Target, a bacterial SCP2 domain-containing protein: MDVKKIFEIMPSRYNGGAASKPTVYYFSVGDNKYTVKLGETCEVENGKTVDNANVILKTTDKIFLNMVLHGKLPGPIDIARGKIKTNDPGALQKLREWFDFSQ

Starting nanobody: EVQLVESGGGLVQPGGSLRLSCAASGFTFSSSIMSWVRQAPGKGLEWIGRIDSGGTTAYNPSLKSLVTISRDNSKNTLYLQMNSLRAEDTATYYCAKSGGGEDDPDERYILPYWGQGTTVTVSS

This is the structural model for those sequences.
Amino acid sequence: MDVKKIFEIMPSRYNGGAASKPTVYYFSVGDNKYTVKLGETCEVENGKTVDNANVILKTTDKIFLNMVLHGKLPGPIDIARGKIKTNDPGALQKLREWFDFSQ
Amino acid sequence: EVQLVESGGGLVQPGGSLRLSCAASGFTFSSSIMSWVRQAPGKGLEWIGRIDSGGTTAYNPSLKSLVTISRDNSKNTLYLQMNSLRAEDTATYYCAKSGGGEDDPDERYILPYWGQGTTVTVSS
Repeated sequence: MDVKKIFEIMPSRYNGGAASKPTVYYFSVGDNKYTVKLGETCEVENGKTVDNANVILKTTDKIFLNMVLHGKLPGPIDIARGKIKTNDPGALQKLREWFDFSQ
Repeated sequence: EVQLVESGGGLVQPGGSLRLSCAASGFTFSSSIMSWVRQAPGKGLEWIGRIDSGGTTAYNPSLKSLVTISRDNSKNTLYLQMNSLRAEDTATYYCAKSGGGEDDPDERYILPYWGQGTTVTVSS
């Protein structure tokens, strides 16, 4: 399963209403960019569609897939080496909590 | 080179208080946006809060009543005061510096620079 597939299935795998208030994510994963709007539902848009996303996550395909598919949560070293750029270091744990990427 | 060194961790009893320090060097501390982040054993990272160059703070709402962030620009030191500590506050606490990307609003609060962490254990 690759990055594009993860974002394609994201709306169907969202545990509806898990985000307690509307939250906009901007993901830059390798060459792929997505804007994800979470609230009662999950909406995925290609590219950067807003200027002021609440959470920004920039990383590589490999790191993203390892975290999403295999539960490898980032530590400070991953962020300090520039492999992950984010304003919310807990964002990837929230993704795993709010989405069911199993089956 | 940005360097951040946390200190002040240790064993504390439930209900106790602790002040952590972060000694900063290699950048203009007085102009920086600084954050505290923690990681409980076996858990992900949890952002605690930040303080900007003017001393304005923002906190994780779930922790706001337990913590106070301050800075002393004359000592290049960031502080985290924690009160009424509970077992769930056992964690490694990290000092982090924002990248200073004032030219890119997306990167103003991104945290590329981290200390090694100091461990707080809350146990009787």

All structures and binding outcomes described here were predicted in silico, and none was measured.

On a first pass, D106N with P112E greatly helped predicted binding. In the binder's CDR3, D106 had formed a salt bridge with target K48 and touched I56, whereas neutral N106 lay against target N52 and hydrogen-bonded to its backbone. P112 had only grazed the target, while E112 rested against target K85, a plausible charge match. The binder also shifted, and neither edit could be credited alone. Both were carried forward.

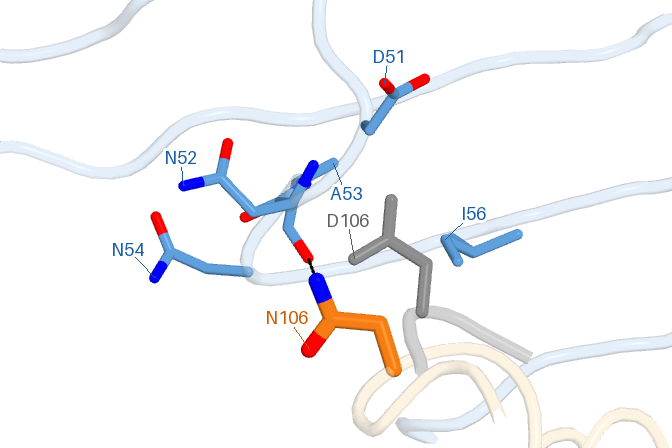
D106N near target D51–N54 and I56, with the old binder overlaid on the new pose, the old side chain gray, the new one orange and target residues blue. In every panel, a dashed line is a polar contact in that particular model; the text counts only contacts that most of the models share.

Mutant L111V/E112Q behaved in the model as a severely compromised binder. V111 kept the CDR3 backbone hydrogen bond to target T86, but Q112 only skimmed target K85. Losing the negative charge beside this lysine may have mattered, as may the shorter, branched valine.

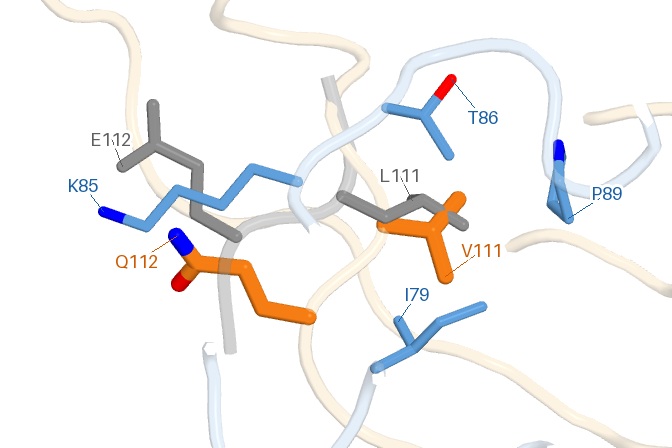
L111V and E112Q with target I79, K85, T86 and P89.

For N106H/Y109S, predicted affinity was lower than for the best design so far. H106 hydrogen-bonded to the target backbone at D51 and A53 instead of N52, while CDR3 position 109 stayed at the margin of the interface. These contacts did not readily explain the decline.

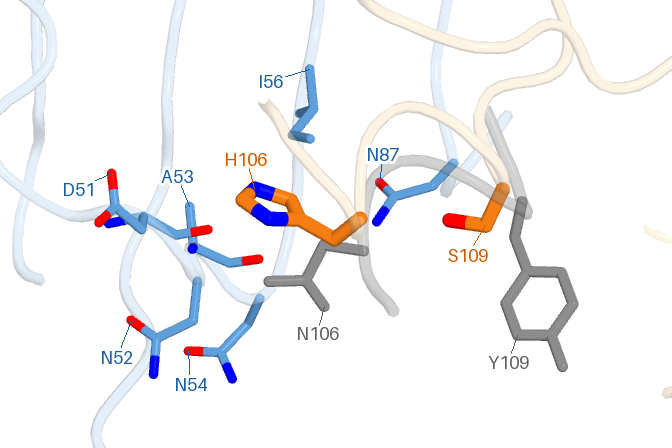
N106H and Y109S with target D51–N54, I56 and N87.

The model suggested that N106D/E112A left affinity lower than before. D106 regained its salt bridge to target K48, but the small A112 lost target K85, and binder I110 parted from target I56 as the pose moved. The restored ion pair apparently did not offset these losses.

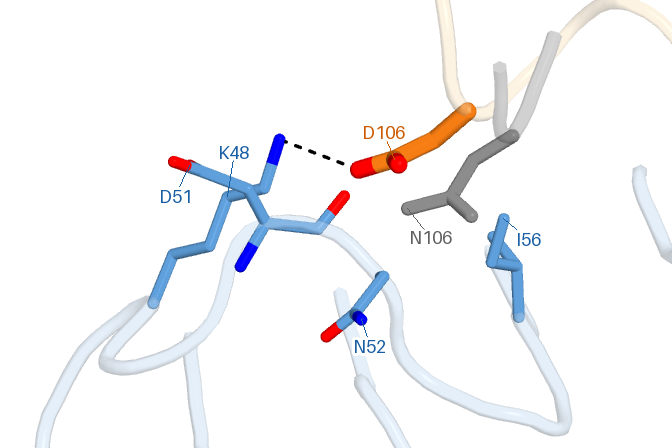
N106D with target K48, D51, N52 and I56, the old binder overlaid on the new pose.

N106H with E107F seemed to hurt predicted binding badly. In CDR3, F107 traded a salt bridge with target K48 for nonpolar contact with Y26 and I56. H106 bonded to the target backbone at V50, D51 and A53, but the binder moved and its E112 left target K85. The added aromatic packing may have been a poor substitute for the two lysine contacts.

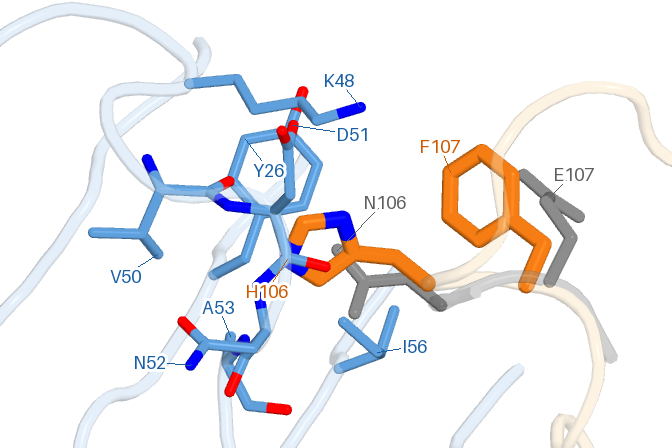
N106H and E107F with target Y26, K48, V50–A53 and I56, the old binder overlaid on the new pose.

Mutant L111G/E112Y was modelled as a much weaker binder. It could not be placed reliably, so its contacts were unknown. Glycine may have loosened the backbone that paired with target T86, and tyrosine removed the charge beside target K85.

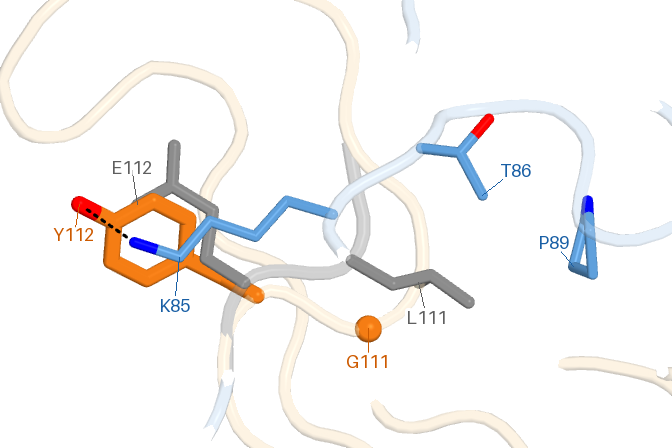
L111G and E112Y with target K85, T86 and P89.

With E107V/E112A, computed affinity fell far below that of the best design so far. V107 lost the salt bridge to target K48 and found no stable partner, and A112 only brushed target G82 and K85. This was consistent with a preference for acidic side chains near these lysines.

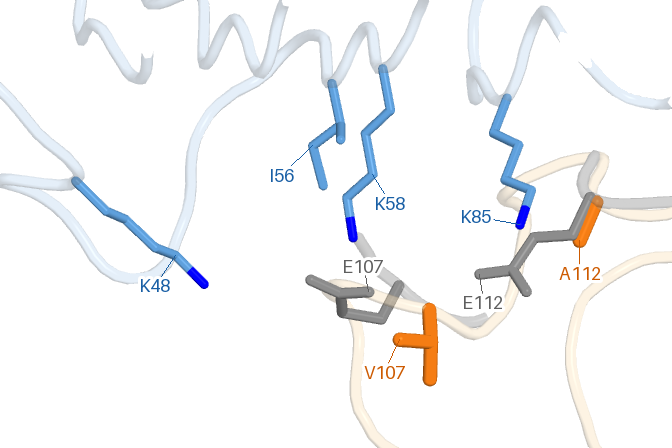
E107V and E112A with target K48, I56, K58 and K85.

The model indicated that N106Y/I110D left affinity much lower, and it gave no dependable pose. I110 of CDR3 had nestled against target I56, K85 and T86, where a charged aspartate would probably be costly to bury. Tyrosine may also have been too bulky for the site beside target N52.

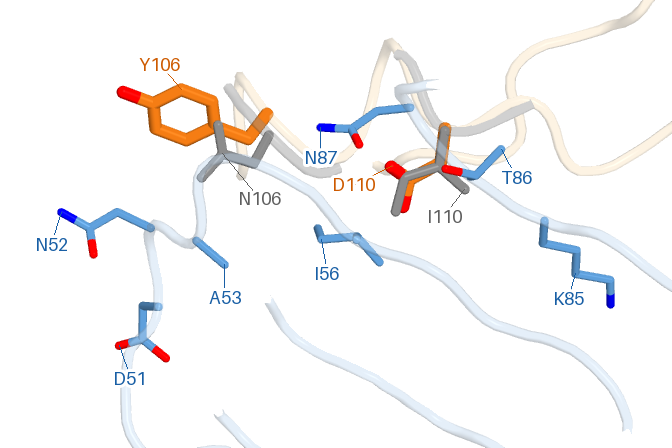
N106Y and I110D overlaid on the earlier pose, with target D51–A53, I56 and K85–N87.

Y109Q with I110P was predicted to hurt binding greatly. Position 109 remained peripheral and P110 still met target I56, K85 and T86, so the contacts offered little explanation. Proline may have strained the loop or filled the site less well than isoleucine.

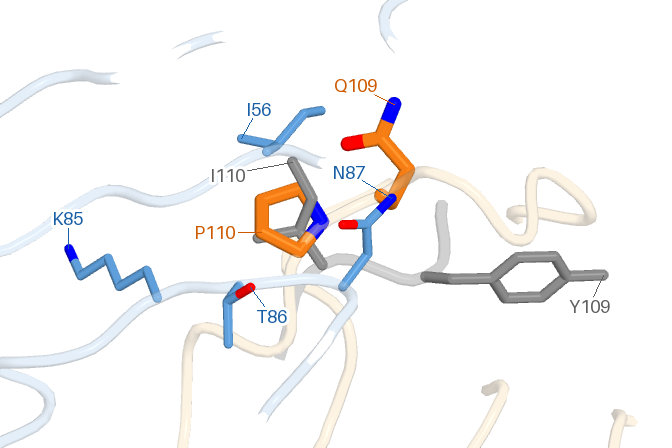
Y109Q and I110P with target I56 and K85–N87.

Mutant G54R/D104H behaved as an improved binder in the model. In CDR3, D104 had hardly reached target D51, whereas H104 lay against it and hydrogen-bonded to its backbone, plausibly helped by removing a like charge. CDR2 position 54 made no persistent target contact as either glycine or arginine, although its contribution was not tested separately. Both edits joined D106N and P112E in the best design so far.

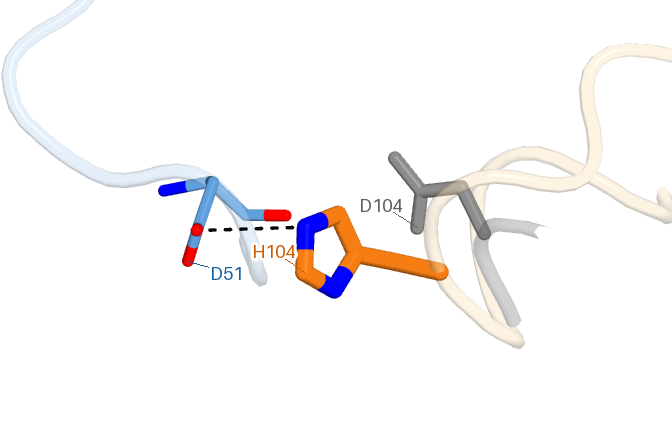
D104H with target D51.

For N106R/I110G, predicted affinity was far lower than for this updated design. Before the edits, N106 had bonded to the backbone of target A53 and, through its own backbone, to target N87. The mutant had no reliable placement. Glycine removed the side chain that met target I56, and arginine may have fitted poorly near target K48.

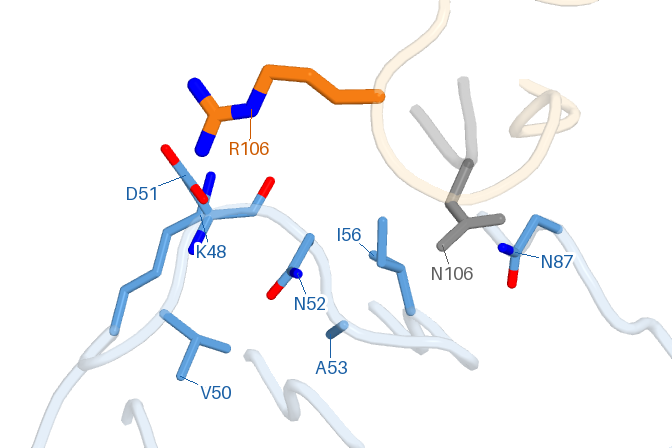
N106R overlaid on the earlier pose, with target K48, V50–A53, I56 and N87.

The model suggested that L111Y/E112L sharply reduced affinity. No trustworthy complex emerged. Leucine could not complement the charge of target K85, and the larger tyrosine may have disturbed the backbone pairing with target T86.

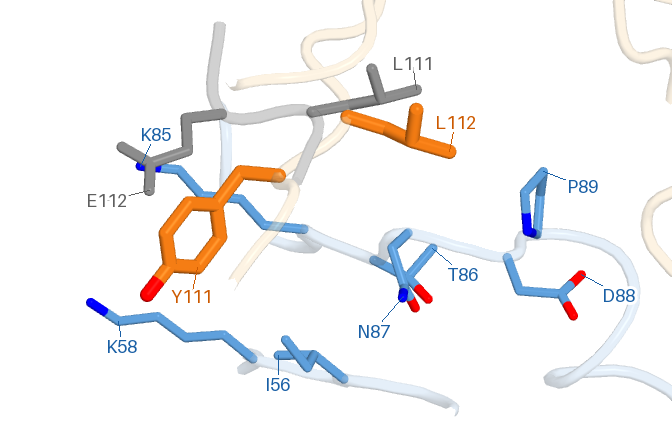
L111Y and E112L with target I56, K58 and K85–P89.

H104D with E107D seemed to damage predicted binding severely. D104 gave up target D51 for a salt bridge with K48, while the shorter D107 left target K48 and I56 for a salt bridge with K58. The pose changed, and framework L45 and Y94 lost target I79. Salt bridges thus appeared insufficient when the surrounding fit changed.

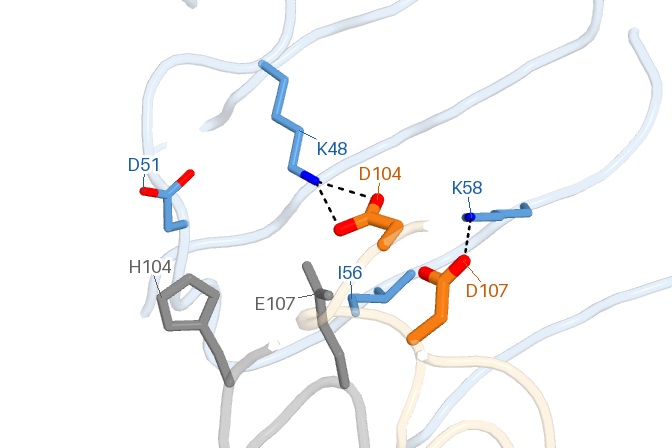
H104D and E107D with target K48, D51, I56 and K58.

Mutant N106S/I110P was computed to be a far poorer binder, with no well-defined pose. Serine may have been too short to reach the backbone of target A53. Proline at binder position 110 again accompanied a large decline, though never as a lone edit.

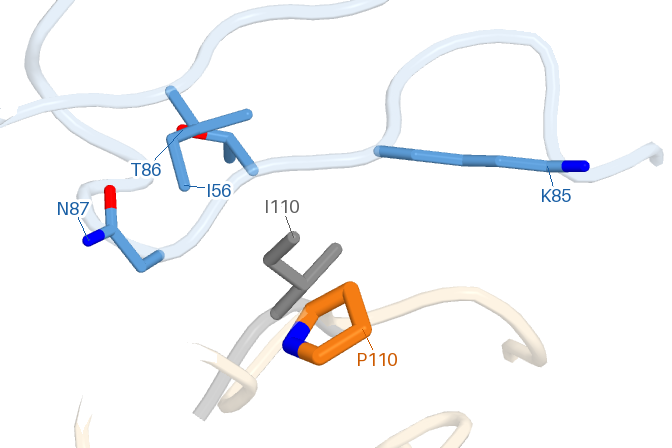
I110P overlaid on the earlier pose, with target I56 and K85–N87.

For N106I/L111S, expected affinity was much lower than for the best design so far. The model could not settle on a complex. Isoleucine had no side-chain donor for the backbone of target A53, and serine removed hydrophobic bulk from the residue paired with target T86. Either could have contributed.

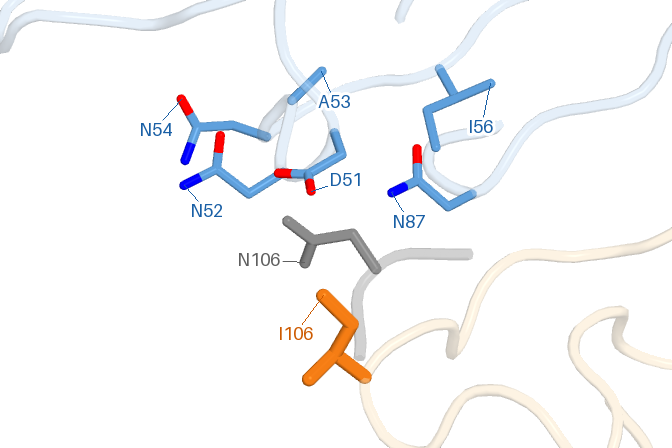
N106I overlaid on the earlier pose, with target D51–N54, I56 and N87.

According to the model, H104K/L111E left affinity far lower than before. Lysine might in principle have suited target D51, but no credible pose supported that pairing. Glutamate may have been poorly tolerated in place of the leucine beside target T86.

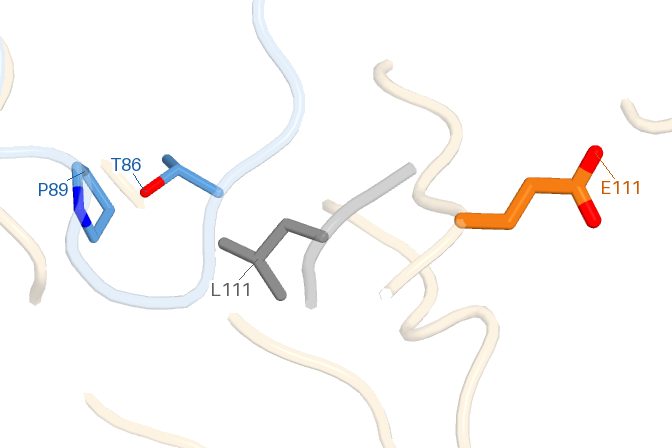
L111E overlaid on the earlier pose, with target T86 and P89.

H104N with I110S appeared to weaken modelled binding greatly. N104 kept the hydrogen bond to the backbone of target D51 but lost the ring's packing. S110 touched target N87 instead of I56, K85 and T86. Lost packing at either position could have accounted for the result.

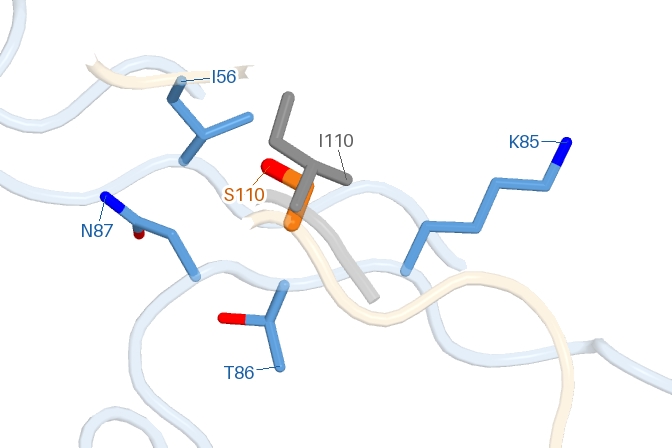
I110S with target I56 and K85–N87.

Mutant N106D/E112P, which restored two starting residues, behaved as a heavily compromised binder in the prediction. D106 bonded to the target backbone at N52 and A53 and paired with K48, while binder E107 switched to target K58. P112 lost target K85, and framework W114 lost its hydrogen bond to the backbone of target I84. The two acids may have competed for target K48, though the proline's effect could not be separated.

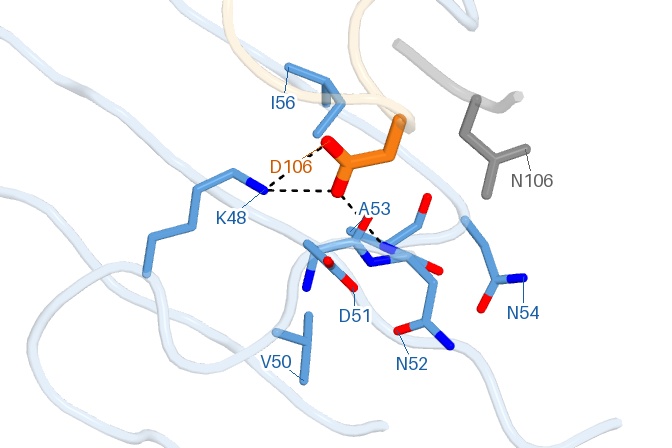
N106D with target K48, V50–N54 and I56.

With Y109Q/L111D, predicted affinity was far below that of the best design so far, and the binding geometry was unresolved. Y109 had only grazed target T86 and N87. A new charge on the residue paired with target T86 was a plausible cause, but Y109 could also have supported the loop.

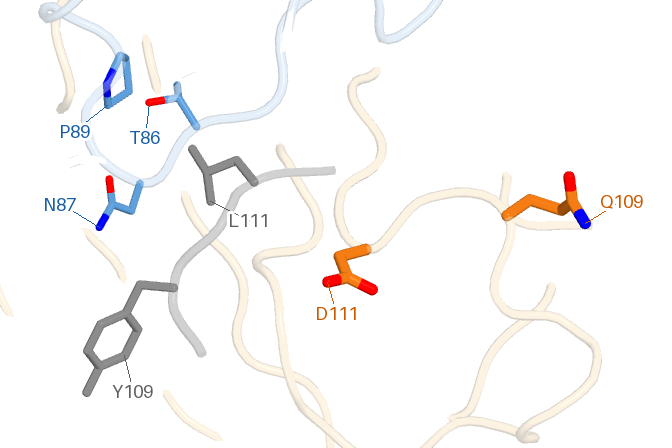
Y109Q and L111D overlaid on the earlier pose, with target T86, N87 and P89.

The best design overall carried G54R, D104H, D106N and P112E. It was predicted to bind far better than the starting nanobody, and its interface was modelled with confidence.

Final sequence: EVQLVESGGGLVQPGGSLRLSCAASGFTFSSSIMSWVRQAPGKGLEWIGRIDSRGTTAYNPSLKSLVTISRDNSKNTLYLQMNSLRAEDTATYYCAKSGGGEDHPNERYILEYWGQGTTVTVSS

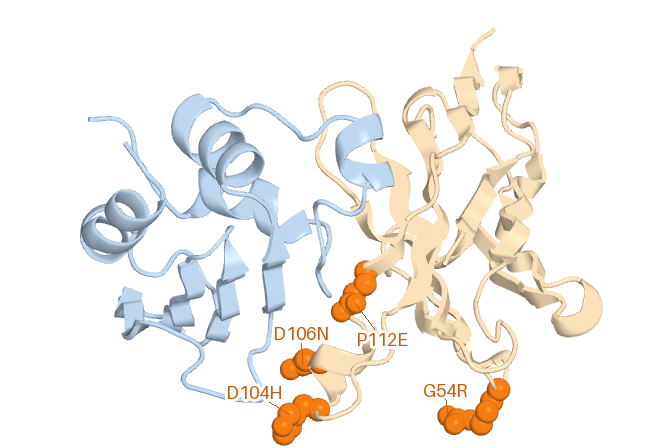
The final complex, with the target pale blue, the binder pale orange and side chains that differ from the start as orange spheres.

Taken together, the predictions favored a CDR3 with neutral hydrogen-bond donors, H104 and N106, facing the target backbone at D51 and A53, and with glutamates at 107 and 112 reaching target K48 and K85. Between those glutamates they favored aliphatic residues, with I110 against target I56, K85 and T86, and L111 pairing its backbone with target T86. The unedited framework completed the interface: V37, L45 and W47 met target P89, L45, Y94 and W114 met target I79, and Q116 met target A80, while Q39, G44 and W114 hydrogen-bonded to target P74, Q93 and I84, respectively.

The predictions disfavored mutants with acids at binder positions 104 or 106, bulky residues at 106, a shorter or uncharged residue at 107, or no glutamate at 112. Every replacement tried for I110 or L111 also fared poorly. Because all edits came in pairs, these preferences for individual positions remained inferences.